Mutating an antibody Fv against ClpS

The target is the ATP-dependent Clp protease adapter protein ClpS from Actinomycetes.

Target sequence: MSESSMPSPAESPVEAPTSGWQTVVHNDPVNLMTYVQWVFESYFGMDPGTAFKKMMQVHHNGRAVVSAGQREQMEKDAQALHAYGLWATIEEEAR

Starting Fv, numbered sequentially along each chain: VH: QVQLVQSGAEVKKPGASVKVSCKAFGYTFTRSFLHWVRQAPGQGLEWVGWINPRNGITNYAQKFQGRVTMTRDTSISTAYMELSRLRSDDTAVYYCARAQGAYDEFDIWGQGTMVTVSS VL: DIQMTQSPSSVSASVGDRVTIACRASESIYDFVNWYQQRPGKAPQLLIYAASNLGSGVPSRFSGSGSGTDFTLTINSLQPEDFATYYCQQYVDPPLTFGGGTKLEIK

The two are predicted to dock like this:
Amino acid sequence: MSESSMPSPAESPVEAPTSGWQTVVHNDPVNLMTYVQWVFESYFGMDPGTAFKKMMQVHHNGRAVVSAGQREQMEKDAQALHAYGLWATIEEEAR
Amino acid sequence: QVQLVQSGAEVKKPGASVKVSCKAFGYTFTRSFLHWVRQAPGQGLEWVGWINPRNGITNYAQKFQGRVTMTRDTSISTAYMELSRLRSDDTAVYYCARAQGAYDEFDIWGQGTMVTVSS
Amino acid sequence: DIQMTQSPSSVSASVGDRVTIACRASESIYDFVNWYQQRPGKAPQLLIYAASNLGSGVPSRFSGSGSGTDFTLTINSLQPEDFATYYCQQYVDPPLTFGGGTKLEIK
């Protein structure tokens, strides 16, 4: 099966903060809510309930943290999300 | 004028495949998702799946997984749905529909393509 | 899958009547419901999106309301051109599912 049009699944779990960086998905007007949810399930391996909750945070709050960890890994996640057509950035964790 | 124009009616035998086209006019084809929805004679609406025309990613309803393939050709603003291993209960009108914005609202529908599967 | 149940399955009414069509989801879908009108022999047309917002060009006699699991479509002053079948649709979770339809017949 060819997967050349889709990034590999994420390498880190989204639930554990490590190394102080996060990947953030921002709301955008052109992507379906169901497409955003599908990307979270497919790339991050989120269960449907978690993917829905994160998608709702994107639409309701304008943004949601979708992964956390080392900077290099968060940059990879953001690049993958850009390949899916989502608007994503990285930032240091605030604490 | 924004519209979706579909290919003509098809008559097929059980076991065959059908490929329906949907050509978009009047909007940027790659900036809206396209859905396929079918309606058996005298019945309600049934979602088949969507395609993101920008990157070709698809999502199919489970009952069609393995039998349906959705593709597109961005150079001619055309989407395709192919359904294989046809059986009589695939007889339906097949619609393409544009989802505008984030709410999966189908604001523009094609005219429909009747696919009849009979022995 | 999220099941959408419409009631009634059919209704007969006179021009000028107020008609209400109900749609119930098997689980909370917030306000993520759309309504469509389908005239005989034609493709469906969008009426209402996100439970209560009128689609472009839709007459103001149509309105939608509800949240959670219970939704309604109301036609306040029924017109002859409103003879059609009406469908609700959820978009919380694929597969996107439609109600079974409500056929409105004008007396």
């Amino acid at each position: 099966m060819s997967e050349s049009s889709m990034p590999s699944p994420a390498e880190s779990p989204v639930e554990a903060p490590t190394s102080g960086w996060q990947t953030v998905v921002h709301n955008d007007p052109v992507n379906l809510m169901t497409y955003v949810q599908w990307v979270f399930e497919s790339y991050f391996g989120m269960d449907p309930g978690t993917a829905f909750k994160k998608m709702m945070q994107v639409h309701h709050n304008g943004r949601a943290v979708v992964s956390a960890g080392q900077r290099e890994q968060m940059e990879k996640d953001a690049q993958a999300l850009h390949a899916y057509g989502l608007w994503a950035t990285i930032e240091e964790e605030a604490r | 004028q924004v519209q979706l124009v579909q290919s003509g009616a098809e008559v097929k035998k059980p076991g065959a495949s059908v490929k329906v086209s949907c050509k978009a006019f009047g909007y940027t084809f790659t900036r809206s998702f396209l859905h396929w929805v079918r309606q058996a004679p005298g019945q309600g609406l049934e979602w088949v799946g969507w395609i993101n025309p920008r990157n070709g990613i698809t999502n199919y309803a489970q009952k069609f997984q393995g039998r349906v393939t959705m593709t597109r050709d961005t150079s001619i603003s055309t989407a395709y749905m192919e359904l294989s291993r046809l059986r009589s209960d695939d007889t339906a009108v097949y619609y393409c529909a544009r989802a505008q914005g984030a709410y999966d609202e189908f604001d523009i529908w094609g005219q429909g393509t009747m696919v009849t599967v009979s022995s | 899958d999220i099941q959408m149940t419409q009631s009634p399955s059919s209704v007969s009414a006179s021009v000028g009547d107020r008609v209400t069509i109900a749609c119930r989801a098997s689980e909370s879908i917030y306000d993520f419901v759309n309504w469509y009108q389908q005239r005989p022999g034609k493709a469906p047309q969008l009426l209402i999106y996100a439970a209560s917002n009128l689609g472009s060009g839709v007459p103001s006699r149509f309105s939608g309301s509800g949240s959670g699991t219970d939704f309604t479509l109301t036609i306040n002053s029924l017109q002859p051109e409103d003879f059609a079948t009406y469908y609700c649709q959820q978009y919380v979770d694929p597969p996107l599912t439609f109600g079974g339809g409500t056929k409105l017949e004008i007396k």

Every structure and binding outcome here is predicted by computer, not measured.

1. Q: Heavy Phe33 rests against target Leu32 and Tyr35. What does heavy F33R do?
A: It is predicted to impair binding severely, and the starting design remains the current lead. No reliable binding mode emerges, perhaps because a charged side chain suits this hydrophobic patch poorly.

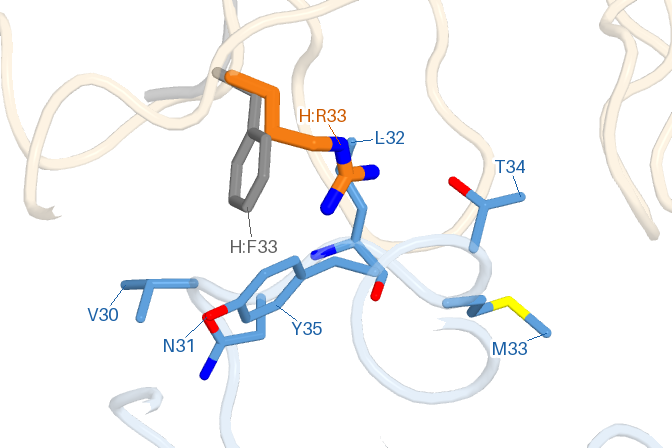
Heavy F33R overlaid on the earlier pose near target Leu32 and Tyr35, with the old side chain gray, the new one orange and target residues blue. These views use one predicted model apiece and draw its polar contacts as dashes; the text goes by what most predictions agree on, which may be fewer bonds.

2. Q: Light Phe32 contacts target Met33, Phe52 and Met56, light Val92 meets target Phe52, and light Pro94 meets target Thr34. How does light F32L+V92R+P94L fare?
A: Superior by the score, it becomes the current lead. The new residues keep those partners except Met56. Heavy Asn55 gains a hydrogen bond to the target Tyr84 backbone and heavy Asp104 settles against target Thr34, while heavy Trp50 and Ile57 lose some packing. The Fv may sit better overall, but no single mutation can be credited.

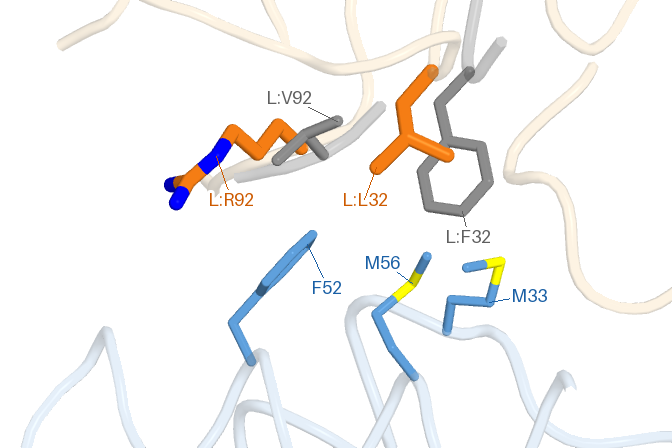
Light F32L+V92R with target Met33, Phe52 and Met56.

3. Q: Heavy Phe33 contacts target Leu32 and Tyr35, heavy Gly101 grazes target Pro29, Val30 and Leu32, and light Tyr91 skims target Met33 and Thr34. What follows from heavy F33Y+G101Y with light Y91Q?
A: The mutations are predicted to destabilize the complex greatly. The Fv cannot be placed with confidence. Crowding where glycine stood is one possible cause.

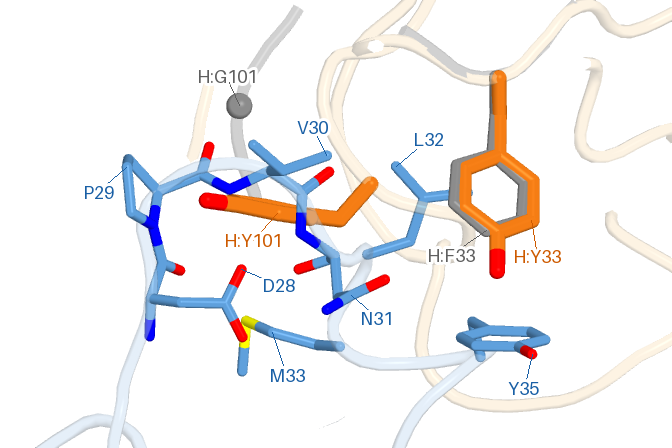
Heavy F33Y+G101Y overlaid near target Pro29, Val30, Leu32 and Tyr35.

4. Q: Heavy Asn52 lightly touches target Asn31, Tyr35 and Tyr84, while heavy Ala102 shares a backbone hydrogen bond with target Met33. What about heavy N52R+A102P?
A: This mutant is far inferior by the score. Its position on the target is uncertain, so contacts cannot show which mutation is responsible.

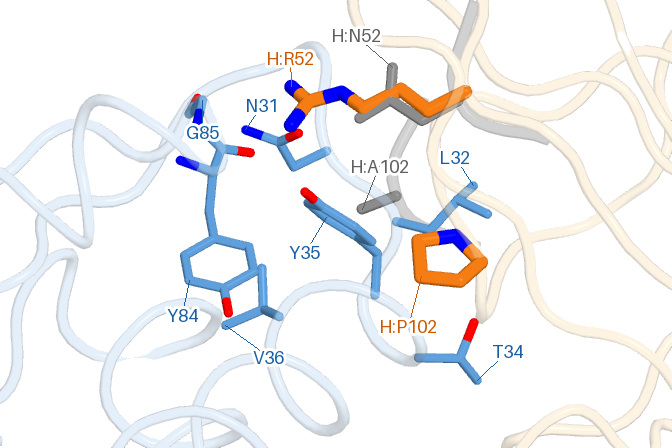
Heavy N52R+A102P overlaid near target Asn31, Leu32 and Tyr35.

5. Q: Heavy Asn59 grazes target Trp38; heavy Asp104 lies against target Leu32 and Thr34, hydrogen bonding to the latter. What is the effect of heavy N59Y+D104V?
A: Binding is predicted to be greatly impaired. The tyrosine packs against target Trp38, but the valine keeps only target Leu32, and the Fv shifts. Valine's side chain cannot hydrogen bond, and losing the link to target Thr34 may outweigh the added packing.

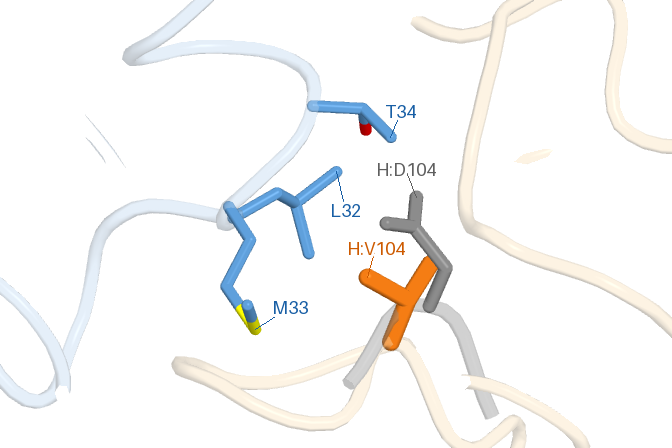
Heavy D104V with target Leu32, Met33 and Thr34.

6. Q: Heavy Ala102 pairs with the backbone of target Met33. What does heavy A102P do alone?
A: It is predicted to destabilize the complex sharply. No dependable arrangement is found. Proline restricts the backbone and may make it harder for this CDR-H3 loop to settle against the target.

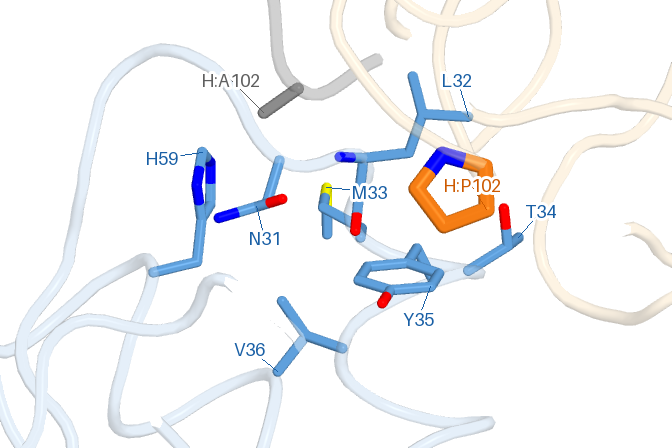
Heavy A102P overlaid near target Leu32, Met33 and His59.

7. Q: Heavy Trp50 leans on target Tyr35, and heavy Asn55 hydrogen bonds to that tyrosine and the target Tyr84 backbone. How does heavy W50Y+N55D compare?
A: By the score, it is much inferior. The smaller ring meets target Leu32 instead, and the aspartate only brushes target Tyr35. Aspartate lacks asparagine's amide donor, which could explain the lost hydrogen bonds, though either mutation may contribute.

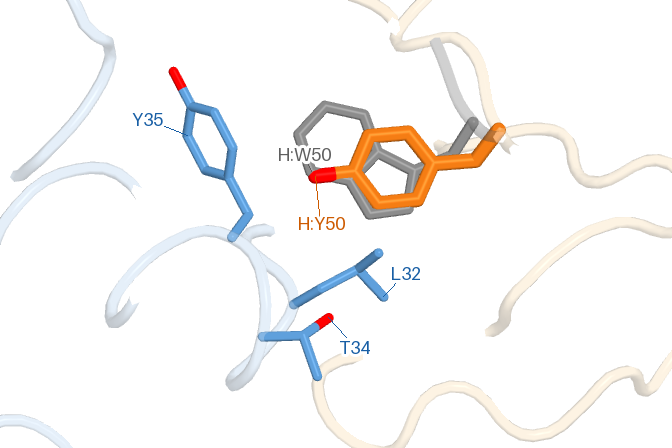
Heavy W50Y with target Leu32, Thr34 and Tyr35.

8. Q: Heavy Phe33 sits on target Leu32 and Tyr35, with heavy Gly101 just reaching target Pro29, Val30 and Leu32. What happens with heavy F33W+G101W?
A: The pair is predicted to impair binding heavily. The modelled complex is unreliable; two bulky indole rings may not fit around target Leu32.

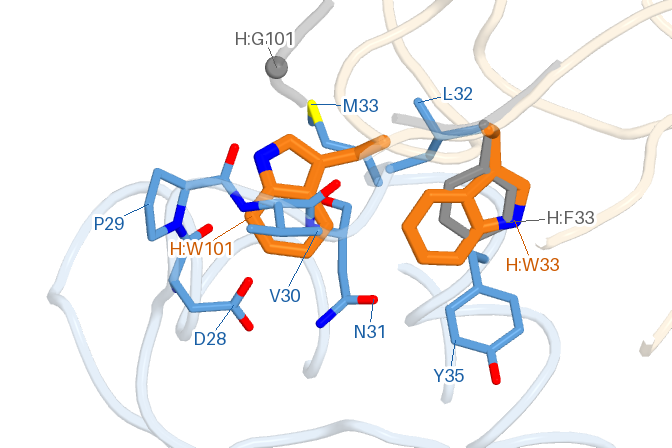
Heavy F33W+G101W overlaid near target Pro29, Val30, Leu32 and Tyr35.

9. Q: Heavy Asn52 makes marginal contact with target Asn31, Tyr35 and Tyr84, as light Asp93 does with target Gln37. What comes of heavy N52R with light D93R?
A: These mutations are predicted to stabilize the complex and join the current lead. Heavy Arg52 lies against target Tyr35 and hydrogen bonds to target Asn31 and the Gly85 backbone, while light Arg93 stays peripheral. The longer reach of heavy Arg52 is the likelier cause, although it is not tested alone.

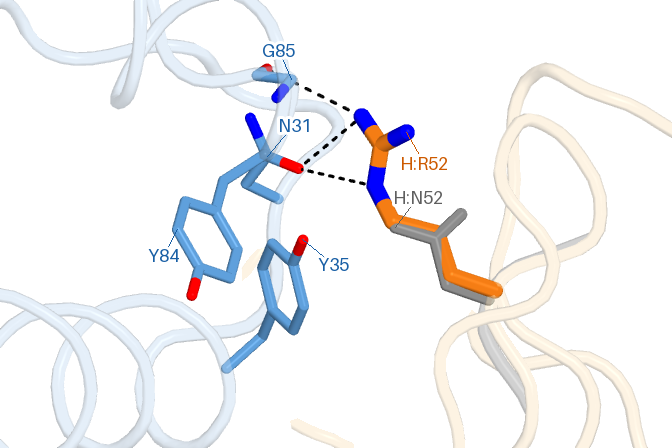
Heavy N52R with target Asn31, Tyr35, Tyr84 and Gly85.

10. Q: Heavy Ala102 still bonds to the target Met33 backbone. How does heavy A102P fare in this background?
A: The mutant is far inferior by the score. It has no convincing placement, suggesting that the loop in this design also accommodates proline poorly.

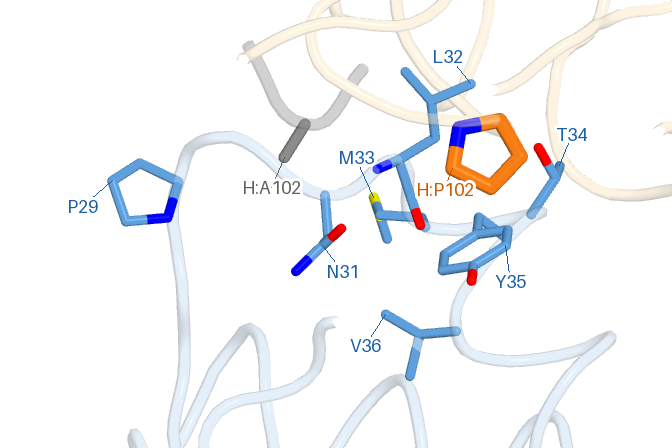
Heavy A102P overlaid near target Pro29, Leu32 and Met33.

11. Q: Heavy Ala102 holds the target Met33 backbone, and light Arg92 lies against target Phe52. What does heavy A102F with light R92A do?
A: It is predicted to impair binding. The phenylalanine keeps the backbone bond and contacts target Asn27, Asp28, Pro29, Met33 and His59. Light Ala92 gains a backbone hydrogen bond to target Gln37 but leaves target Phe52. That loss, or strain from the added ring, may outweigh the gains.

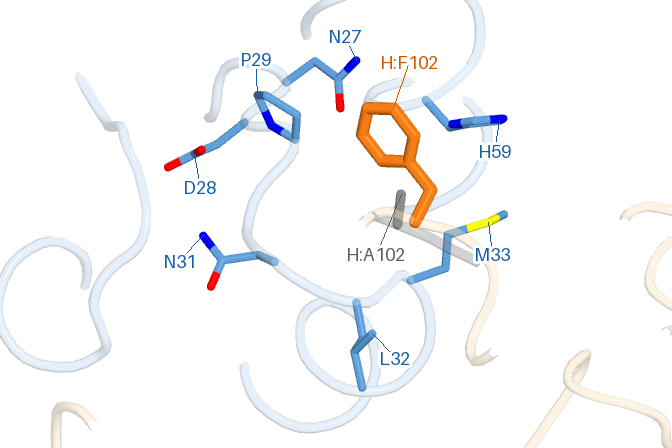
Heavy A102F with target Asn27, Asp28, Pro29, Met33 and His59.

12. Q: Heavy Arg52 engages target Asn31, Tyr35 and Gly85, heavy Asn59 skims target Trp38, and heavy Ala102 bonds to target Met33. What about heavy R52Q+N59D+A102D?
A: The complex is predicted to be destabilized. Heavy Gln52 hydrogen bonds to target Asn31 and Tyr35, and heavy Arg54 takes over the bond to target Gly85. Heavy Asp102 keeps its backbone bond and adds a hydrogen bond to target His59, while heavy Asp59 stays marginal. These contacts do not explain the decline; stripping water from new carboxylates might.

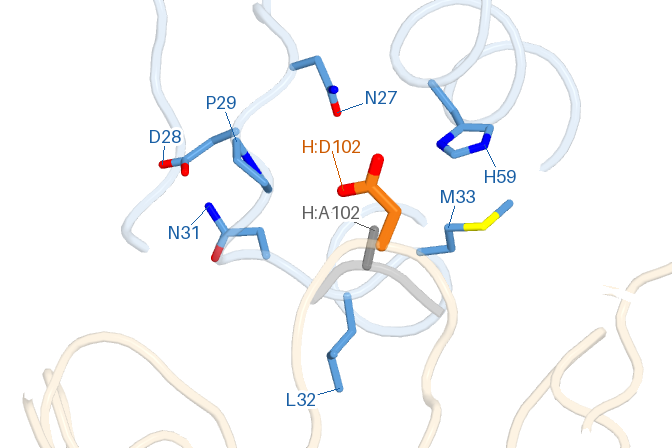
Heavy A102D with target Met33 and His59.

13. Q: Heavy Asn55 bonds to target Tyr35 and Tyr84, heavy Ile57 contacts target Trp38 and Tyr84, and heavy Tyr103 meets target His59. How does heavy N55D+I57H+Y103D perform?
A: It is greatly inferior by the score. Both aspartates make only faint contact and the histidine loses target Trp38, although heavy Arg52 gains hydrogen bonds. These more polar replacements probably match the aromatic surface poorly.

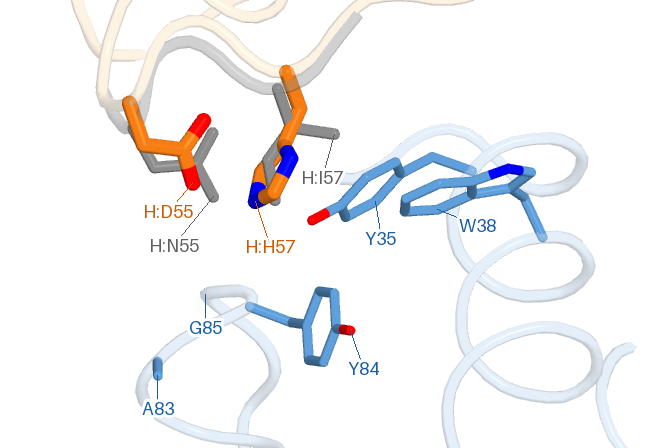
Heavy N55D+I57H with target Tyr35, Trp38 and Tyr84.

14. Q: Heavy Arg54, in CDR-H2, has no consistent contact with the target. What does heavy R54A do?
A: It is predicted to improve binding and is carried into the current lead. Alanine has no steady partner either, but heavy Phe33 now packs against target Asn31, and heavy Ala102 against target Met33. The effect seems indirect, possibly through less charge repulsion near heavy Arg52.

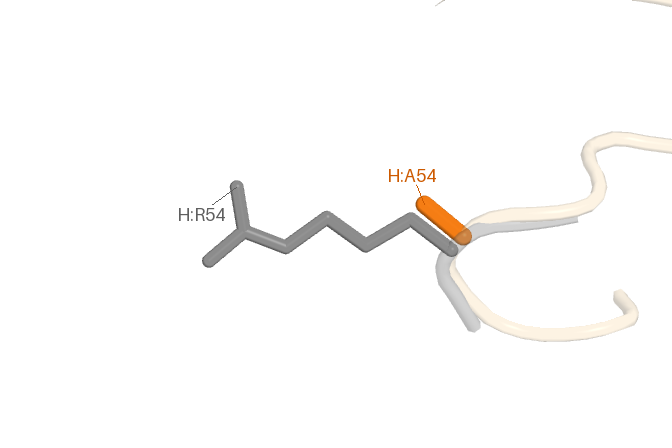
Heavy R54A, with no target residue close enough to draw.

15. Q: Heavy Gln100 brushes target Pro29 and Val30, while heavy Ala102 both packs against and bonds to target Met33. What results from heavy Q100I+A102P?
A: The mutant is about level by the score, so the current lead stays. The isoleucine makes no lasting contact. The proline touches target Met33 and His59 and keeps the backbone bond, presumably through its carbonyl, since it has no amide hydrogen. Proline can therefore fit in some surroundings.

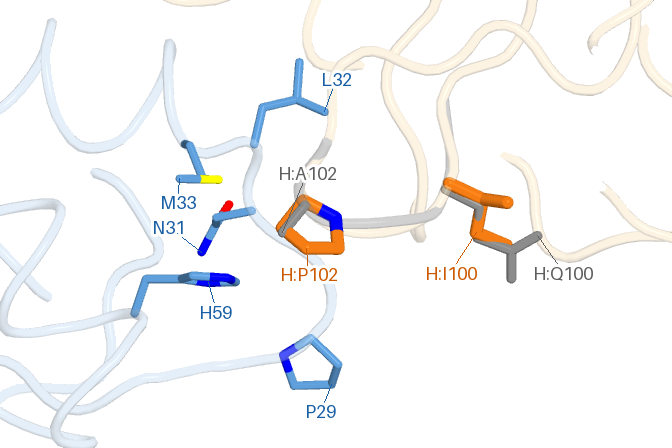
Heavy Q100I+A102P with target Pro29, Met33 and His59.

16. Q: Heavy Leu34 has no regular target partner, and heavy Ala102 engages target Met33. How does heavy L34I+A102P fare?
A: It is predicted to destabilize the complex severely. No trustworthy pose is available to explain why. The contrast with mutant 15 suggests that tolerance of proline depends on other residues, perhaps heavy position 100.

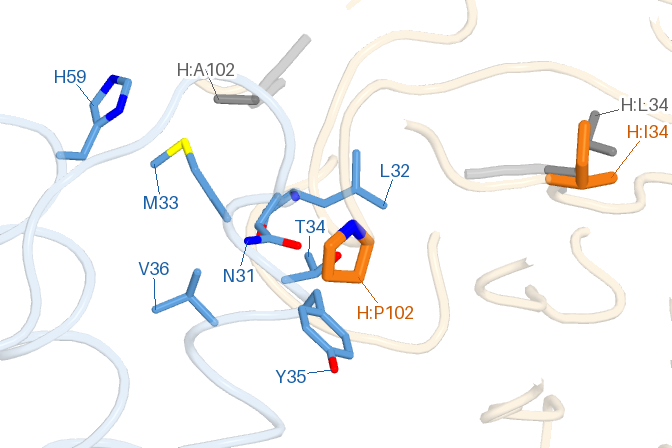
Heavy L34I+A102P overlaid near target Leu32, Met33 and His59.

17. Q: Heavy Asn55 hydrogen bonds to target Tyr35 and Tyr84; heavy Asp104 contacts target Leu32 and bonds to target Thr34. What is the effect of heavy N55Y+D104H?
A: Predicted binding is strongly impaired. The histidine still bonds to target Thr34, but the tyrosine trades hydrogen bonds for packing against target Ala83, Tyr84 and Gly85. Heavy Ile57 loses target Tyr84, and heavy Ala102 and Tyr103 lose packing with target Met33. Despite some new contacts elsewhere, the larger rings may displace their neighbors.

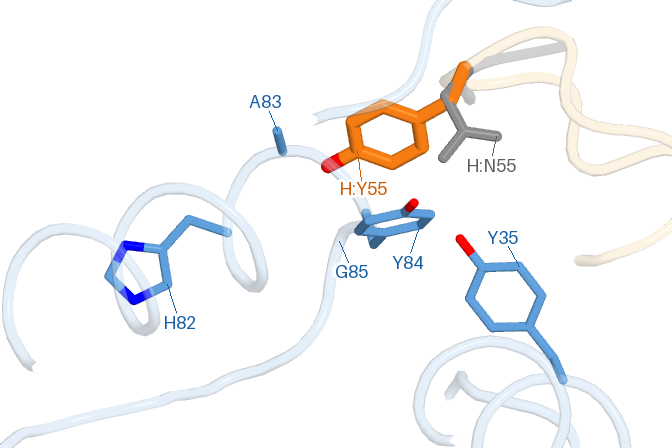
Heavy N55Y with target Tyr35, Ala83, Tyr84 and Gly85.

18. Q: Heavy Leu34 lacks a steady target contact, and heavy His35 only grazes target Leu32. What does heavy L34I+H35M do?
A: The pair is predicted to stabilize the complex, and this mutant becomes the current lead. Neither new residue steadily touches the target. Heavy Trp50 regains target Leu32, and heavy Asp104 adds hydrogen bonds to the target Met33 and Thr34 backbone, while heavy Ala102 and Tyr103 lose packing with that methionine. Repacking beneath the loops may be responsible.

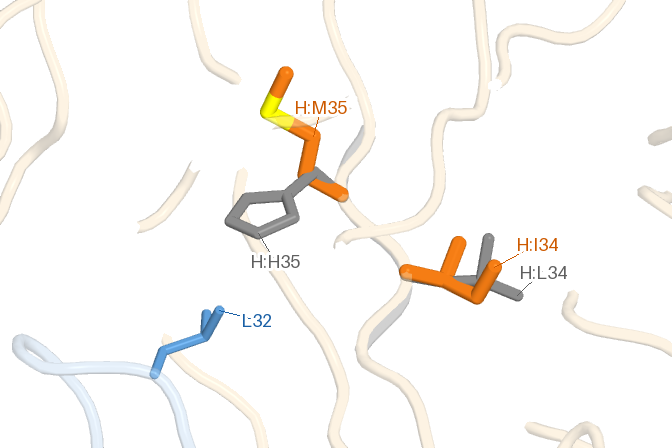
Heavy L34I+H35M with target Leu32.

Mutant 18 is the best overall, far superior to the start by the score, with a confidently predicted interface. It carries heavy L34I+H35M+N52R+R54A and light F32L+V92R+D93R+P94L.

Final sequence: VH: QVQLVQSGAEVKKPGASVKVSCKAFGYTFTRSFIMWVRQAPGQGLEWVGWIRPANGITNYAQKFQGRVTMTRDTSISTAYMELSRLRSDDTAVYYCARAQGAYDEFDIWGQGTMVTVSS VL: DIQMTQSPSSVSASVGDRVTIACRASESIYDLVNWYQQRPGKAPQLLIYAASNLGSGVPSRFSGSGSGTDFTLTINSLQPEDFATYYCQQYRRLPLTFGGGTKLEIK

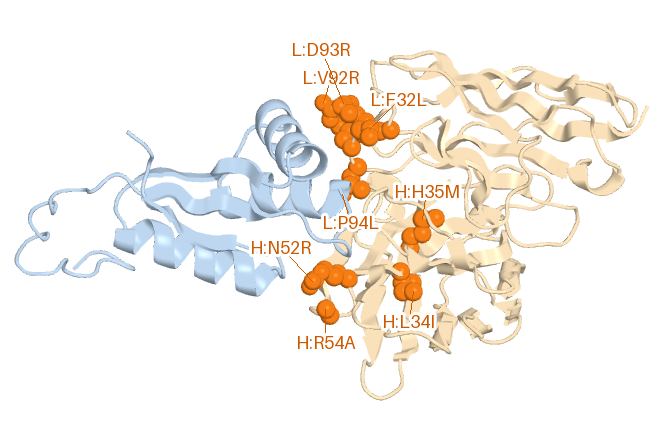
The final complex, with the target pale blue, the binder pale orange and side chains that differ from the start as orange spheres.

The predictions favor a binder centered on the target stretch from Asn31 to Tyr35. Aromatic heavy Phe33 and Trp50 cover target Leu32 and Tyr35, small heavy Ala102 pairs with the target Met33 backbone, and heavy Asp104 supplies hydrogen bond acceptors around target Thr34. Alongside, they favor a long donor, heavy Arg52, for target Asn31; a neutral amide, heavy Asn55, for target Tyr35 and the Tyr84 backbone; and hydrophobic heavy Ile57 for target Trp38 and Tyr84. Heavy Tyr103 rests on target His59. Light Tyr30, Leu32 and Arg92 offer rings or aliphatic stretches to target Phe52, and light Leu94 meets target Thr34. Changes just outside the interface can also improve predicted binding.

The predictions disfavor arginine at heavy 33 and, in most backgrounds, proline at heavy 102. With less certainty, because the mutations come in groups, they also disfavor large rings at heavy 101, aspartate or tyrosine at heavy 55, and valine or histidine at heavy 104. Extra contacts alone do not ensure better predicted binding.